Side-chain replacements in a minibinder against the bacterial UPF0225 protein KDF56_19580

The binder covered a stretch of β-sheet on the bacterial UPF0225 protein KDF56_19580, together with adjoining loops and helices. The sheet offered small and aromatic residues bordered by charged ones, while the neighbouring surface was rich in arginine. All structures and binding effects described here were computed rather than measured, and may be mistaken.

Target sequence: MNDSETERPQRRDERPCPCGSGRSYGTCCMPFHHGKAKAPTAEALMRSRYSAYYFRNSDYLVETKHPDHREPGLRKGLEKTIHQVNWAGLEILSISKGGHDDKTGKVEFIARYFAQGEPQEHHEISRFRRFKGEWKYVDDRG

Starting binder, 72 residues: GKELYAQFFPTEAGELMLRVIEVPEDANGNPDPDKPLPTIDIPVRSREEAERLAERLYREFGVKPFKRRRRQ

Predicted structure:
Amino acid sequence: MNDSETERPQRRDERPCPCGSGRSYGTCCMPFHHGKAKAPTAEALMRSRYSAYYFRNSDYLVETKHPDHREPGLRKGLEKTIHQVNWAGLEILSISKGGHDDKTGKVEFIARYFAQGEPQEHHEISRFRRFKGEWKYVDDRG
Amino acid sequence: GKELYAQFFPTEAGELMLRVIEVPEDANGNPDPDKPLPTIDIPVRSREEAERLAERLYREFGVKPFKRRRRQ
């Protein structure tokens, strides 16, 4: 009796996008991460940045941070901490502007995660602005 | 032992779910994004329904909520 058991991980592009859009990663955030498209709205950028945290894509997080708001050591700080969190979900609470024709926007959300086995919530109202036509993350308004 | 956690989980398409997440007891290592935590999504009609269901799951089965931080 031959028992050959090989279980392969599902490909990332086939899995549900971590951002909670209901689409696969390959049709949701992956094109943004791979430079095939730019996020068309502040919400799309927010979701793509969440998925970048999930997949440890520090380059995308640096690139999509508004250049005038990048603190010194941004990349090094991200790389130090990005591996320490197990992201569990994203809940968008509200959106103010940030549409296709807007130049600014705000997205209020809760990101849920486990750190050191403890469940945590991060509540943020993120500000976004276009820079040379592309949406960029500015800061947590608080 | 595994721990179960519940969160309100609305999709971008407007589907409303209560997401139940299974976390291994020993989750002390670096998370692996290619091994996602097992989940079950339970449809609900509103956030309020999700909250009532979550309270029931907590009382009856020990399914825990995420801790919400208030600004101080």

In the starting model, binder residues Y5, I21, V23, L37 and F66 gathered around target F114, and I21 and F66 also covered target A88. The binder's first strand ran past target R112 and E91, leading to binder E12 beside target G20, S21 and R23. A binder loop carrying P31, P33 and D34 lay against target R12, R15, Y54, F55 and R56. Each step altered the running best, which was initially this design.

Engineered into the starting design, the V23L replacement tightened predicted binding. In the binder's second strand, valine had rested on target F114; leucine kept that contact and also reached target G117. Its extra carbon probably let it cover more of the edge of this nonpolar patch. The variant became the running best.

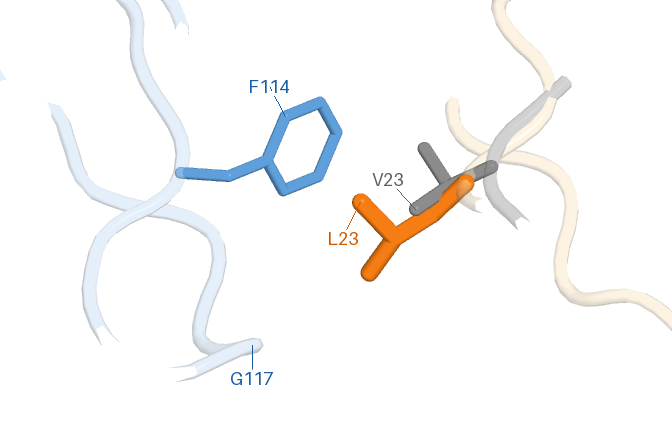
V23L beside target F114 and G117, with the old side chain in gray, the new one in orange and target residues in blue. Only one of the repeated predictions is pictured each time, with dashes for its possible hydrogen bonds; some don't hold up in repeat predictions, and the text doesn't count them.

Y5H in the first strand, with R71M in the tail, strongly disfavored modelled binding, and neither was kept. Y5 had lain against target F114 and P119, whereas R71 had no lasting partner. The variant could not be placed reliably on the target. A smaller, more polar histidine may cover those rings poorly, although its effect was not separated from that of R71M.

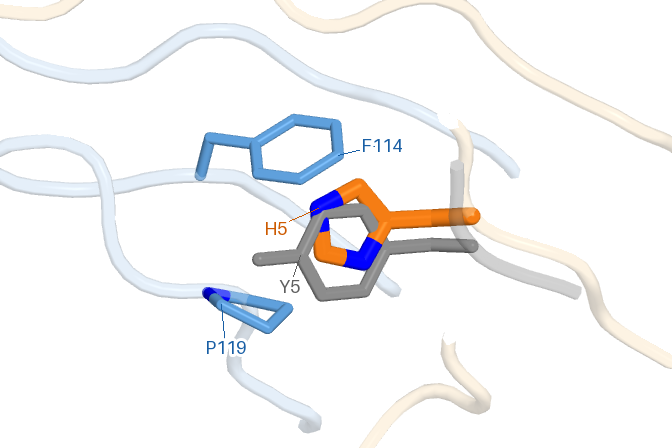
Y5H with target F114 and P119.

Predicted binding under T11N and L23A was greatly impaired, and the running best stood. T11, in the first strand, had only grazed target G20 and S21, while L23 had spanned target F114 and G117. No dependable bound arrangement emerged. Shortening leucine to alanine plausibly left a gap over F114, but the asparagine may also have contributed.

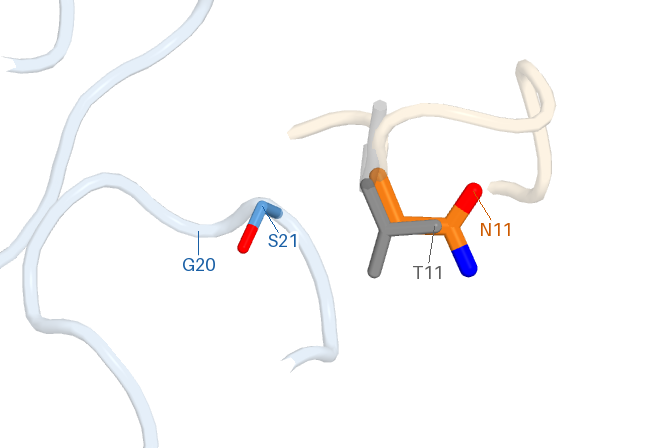
T11N near target G20 and S21, with the variant laid onto the earlier design's pose.

With the running best as the baseline, E12T and R19K lowered computed affinity and were discarded. The loop residue E12 had formed a salt bridge with target R23, leaned on target S21 and R47, and shared a backbone hydrogen bond with target G20. Threonine engaged only S21, hydrogen bonding to its backbone. In the second strand, K19 lost the arginine's faint contact with target A88. Threonine may be too short to reach R23, though the paired replacement and contact shifts elsewhere left the cause uncertain.

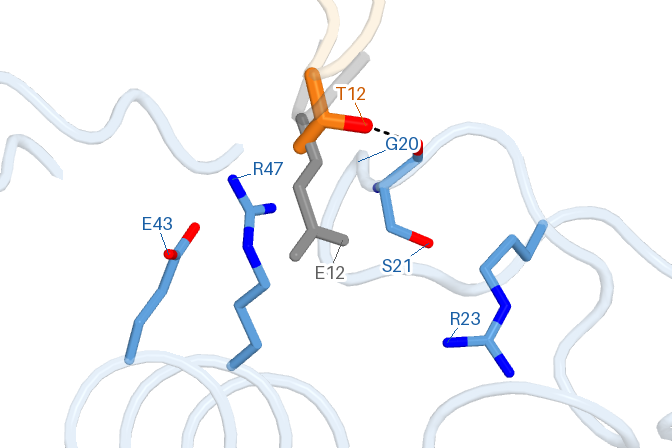
E12T with target G20, S21, R23, E43 and R47.

Introduced together, F9D and K67Q loosened predicted binding sharply and were not retained. F9, in the first strand, had rested against target G20. K67, in the tail, had made a salt bridge with target E118 and a backbone hydrogen bond with target E121. The variant's position on the target was uncertain. One possible cause was the exchange of a phenyl ring for a carboxylate, which is costly to remove from water.

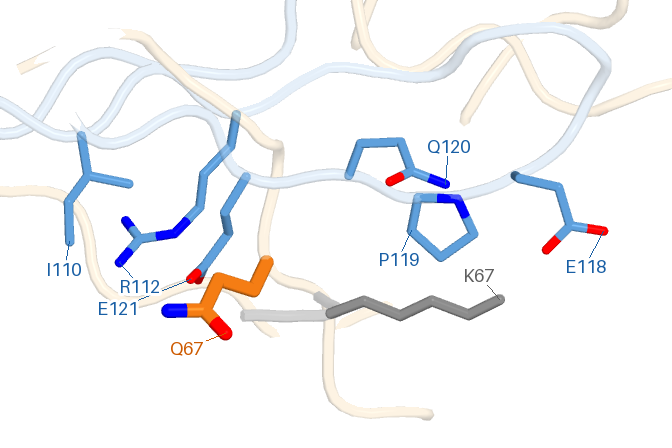
K67Q, with the variant laid onto the earlier design's pose, near target I110, R112 and E118 to E121.

The loop replacements A27V and R70I had a neutral influence on predicted binding and were not carried forward. A27 had brushed target Q116 and G117, valine made no persistent contact, and position 70 had none before or after. Added nonpolar bulk presumably gained nothing because it met no target surface.

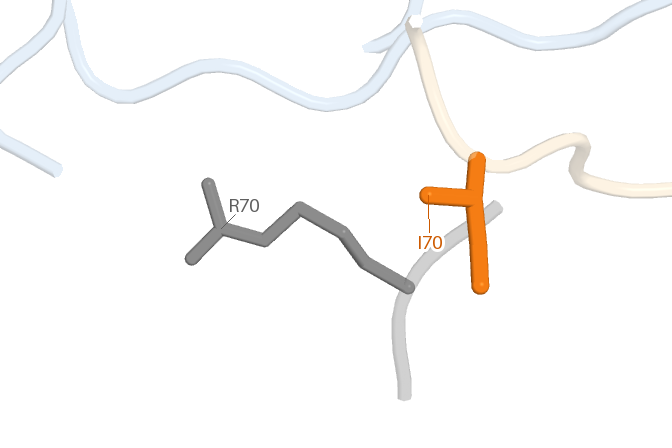
R70I, with the old binder laid onto the new pose and no target residue close enough to be drawn.

Modelled binding under A6S and K67P was improved, and both entered the running best. Position 6, in the first strand, had no stable target contact in either form. Proline gave up the lysine's salt bridge to target E118 and its backbone hydrogen bond to target E121, and settled against target P119. Those polar links were therefore dispensable in this setting. Ring packing and a stiffer tail may have compensated, although an indirect effect of the serine could not be excluded.

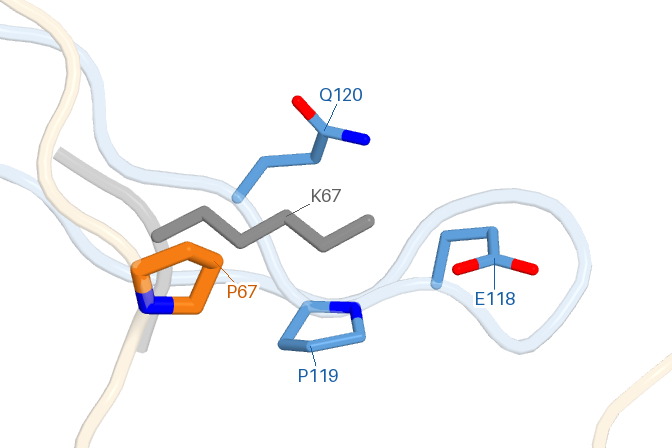
K67P with target E118, P119 and Q120.

Relative to that design, Q7F and N28L raised predicted affinity, and both were adopted. In the first strand, Q7 had hydrogen bonded to the backbone of target A88 and touched target R112; phenylalanine lay across A88, G89 and R112. Alanine and glycine leave a shallow surface that can suit a flat ring. In the loop, L28 packed against target Q116, which asparagine had scarcely reached. Nearby, binder E12 moved its backbone hydrogen bond from target G20 to S21. Either replacement could have supplied the gain.

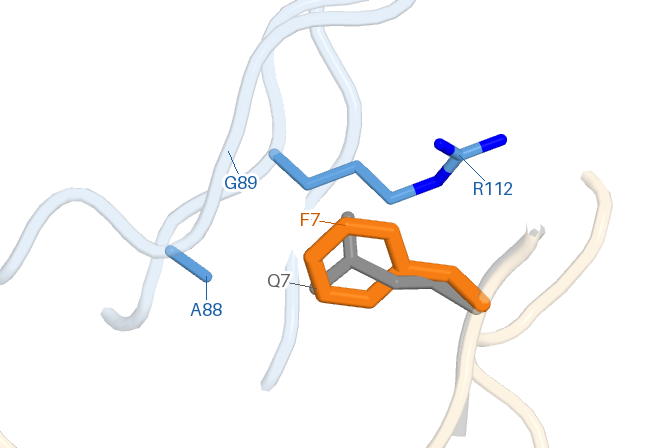
Q7F with target A88, G89 and R112.

Built into the running best, F66E greatly weakened predicted binding and was rejected. This loop phenylalanine had contacted target A88, R112, F114, P119 and Q120. Glutamate formed a salt bridge with R112, but gave up the packing and brought its negative charge close to target E121. As a lone replacement, it showed the importance of position 66, where an ion pair apparently could not repay the lost nonpolar cover and the likely repulsion.

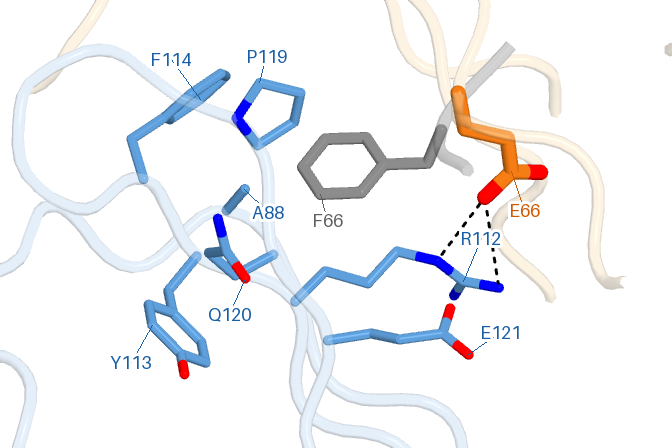
F66E among target A88, R112, F114, P119, Q120 and E121.

L16P in the second strand and P31A in the loop neither favored nor disfavored computed binding, and the running best was unchanged. Position 16 had no regular partner on the target. A31 kept the backbone hydrogen bond to target R56 but lost the proline's packing on target V85 and N86. Binder P24 gained contact with target N86 and F114, which may have offset the loss.

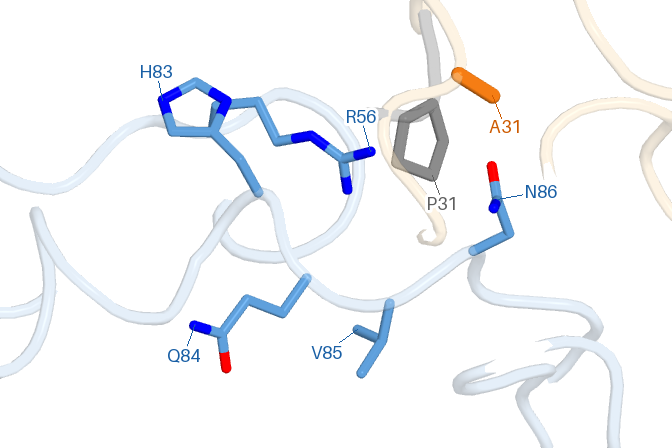
P31A with target R56, H83, Q84, V85 and N86.

Predicted binding under E12Q and R68G was preserved, and the pair was not taken up. Glutamine retained the backbone hydrogen bond with target S21 and replaced the salt bridge to target R23 with a hydrogen bond. It also removed a negative charge from beside target E43. In the tail, glycine lost only a marginal contact with target E121. Taken with the earlier threonine variant, this suggested that length and hydrogen bonding mattered more than charge at position 12.

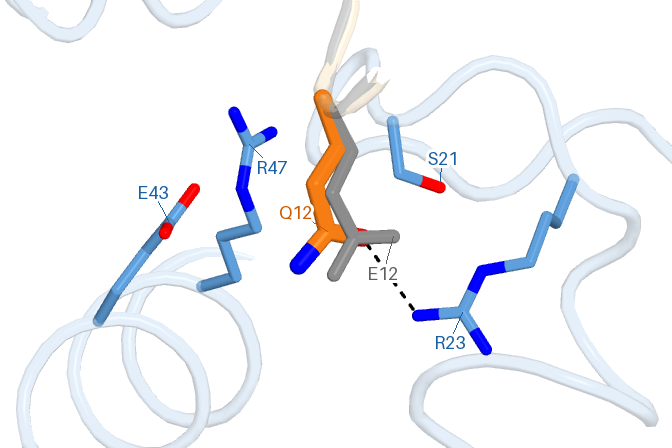
E12Q with target S21, R23, E43 and R47.

Against the running best, F7Y and P67H lowered expected affinity and were dropped. Tyrosine hydrogen bonded to the backbone of target A88 and stayed on A88 and R112, but no longer covered target G89. Histidine lost the proline's contact with target P119 and merely skimmed target E121. Binder R19 also lost its own hydrogen bond to A88, and binder I21 came away from target F114. The new hydrogen bond seemingly did not make up for these losses, which could not be assigned to one replacement.

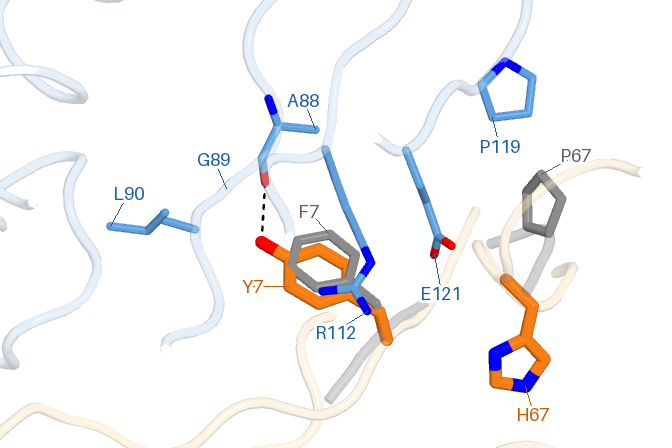
F7Y and P67H with target A88, G89, L90, R112, P119 and E121.

Placed in the first strand, F8L preserved modelled binding and was not kept. F8 had hydrogen bonded to target R112 through its backbone, whereas leucine made only glancing contact with target E91 and R112. The aromatic ring therefore appeared to contribute little at this position.

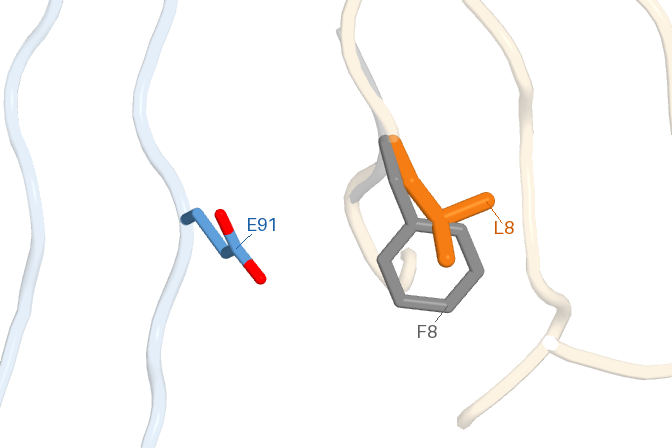
F8L beside target E91.

F8Y, combined with R70L in the tail, had little influence on predicted binding, and the running best remained. Like leucine, tyrosine only brushed target E91 and R112, and position 70 again found no lasting partner. The added hydroxyl apparently gained no useful interaction with these charged neighbours.

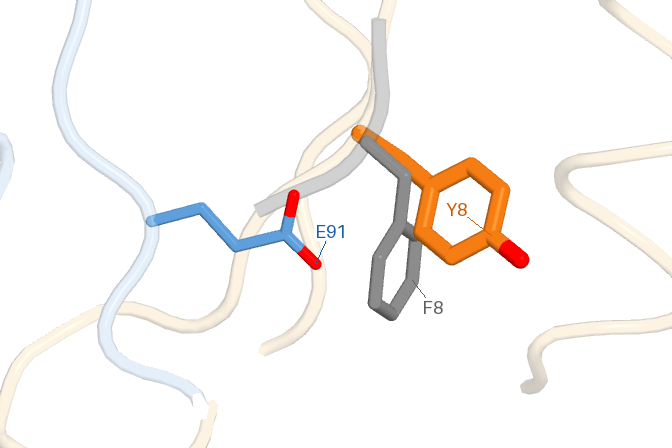
F8Y beside target E91.

Computed binding under F8W and P36F was impaired, so both were set aside. Tryptophan made the same faint contacts as the other replacements at position 8. In the loop, P36 had rested on target R15, while phenylalanine lay on target Y54 instead. Binder P31 lost contact with target V85, and binder L37 with target F114, although binder P24 gained packing. Removing the proline may have reshaped the loop, but the bulk of tryptophan remained an alternative explanation.

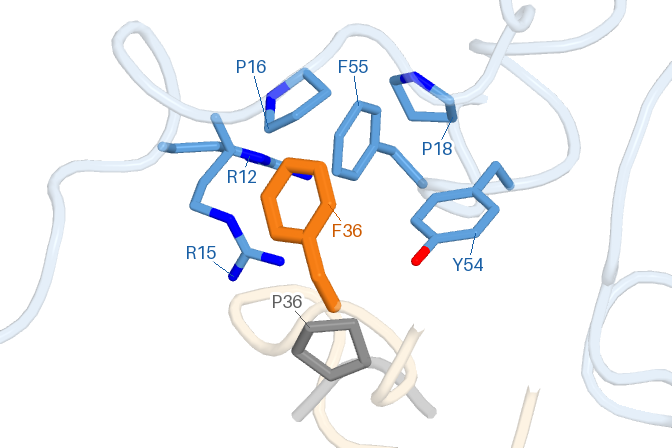
P36F with target R12, R15, P16, P18, Y54 and F55.

I21M and R71A kept predicted affinity at the level of the running best and were not adopted. In the second strand, methionine covered target A88 and F114 as isoleucine had, suggesting that another nonpolar chain of similar size could serve. Alanine removed the tail's contact with target H123 at no evident net cost.

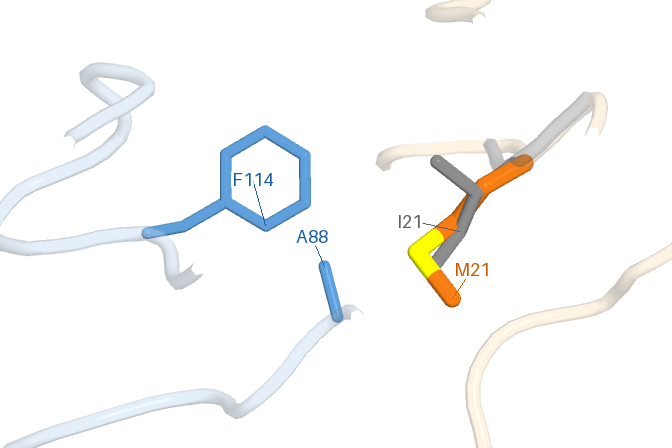
I21M with target A88 and F114.

Engineered into the running best, L28F and R71Y left predicted binding about the same and were not retained. Phenylalanine lay against target Q116 just as leucine had, so the larger loop residue found no new partner. Tyrosine lost the arginine's contact with target H123, which again appeared to matter little.

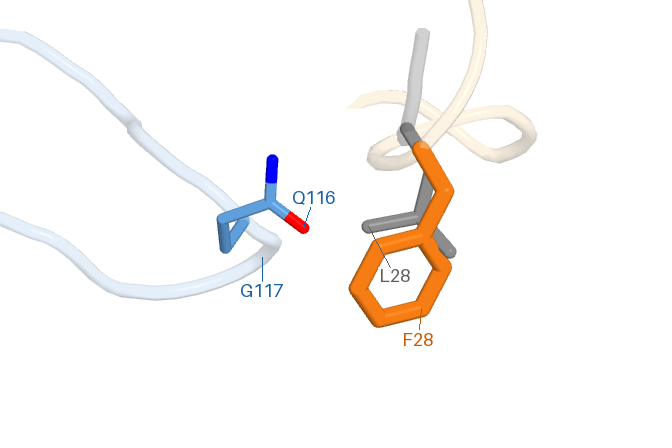
L28F with target Q116 and G117.

The best design overall carried A6S, Q7F, V23L, N28L and K67P. Its predicted binding was far better than that of the starting design, and its interface was modelled with confidence.

Final binder sequence: GKELYSFFFPTEAGELMLRVIELPEDALGNPDPDKPLPTIDIPVRSREEAERLAERLYREFGVKPFPRRRRQ

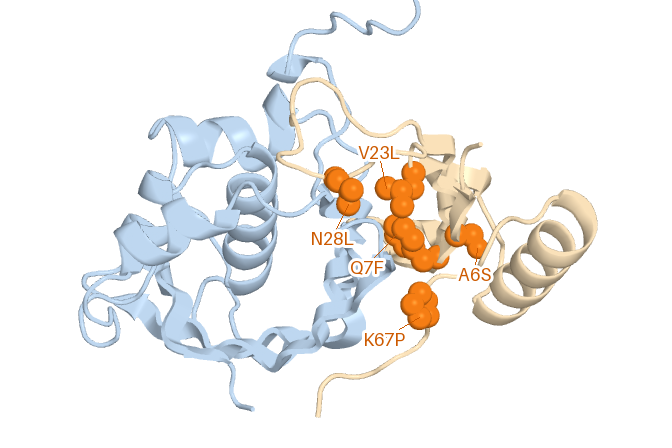
The whole final complex, with the target in pale blue, the binder in pale orange and the side chains that differ from the start as orange spheres.

The predictions favored broad nonpolar cover of the target surface formed by A88, G89, F114, G117 and P119. Single replacements gave the clearest support, for phenylalanine over glutamate at binder position 66 and leucine over valine at 23. Paired replacements pointed less firmly to tyrosine at 5, phenylalanine at 7 and 9, proline at 67, isoleucine or methionine at 21, and leucine or phenylalanine at 28. At the polar margin, they favored glutamate or glutamine at 12, long enough to reach target R23, and retention of proline at 36. The salt bridges from binder D34 to target R12 and R15, and from binder R47 to target E91, were present in both the starting and final designs but were not tested.

The change most clearly disfavored in the predictions was a negative charge in place of the ring at binder position 66. Designs with aspartate at 9, histidine at 5, alanine at 23 or threonine at 12 also fared worse, each alongside another replacement. Position 8 tolerated leucine or tyrosine, and nonpolar residues at 70 brought no gain. On this target, a new hydrogen bond or salt bridge was generally not predicted to be worth the loss of packing around A88 and F114.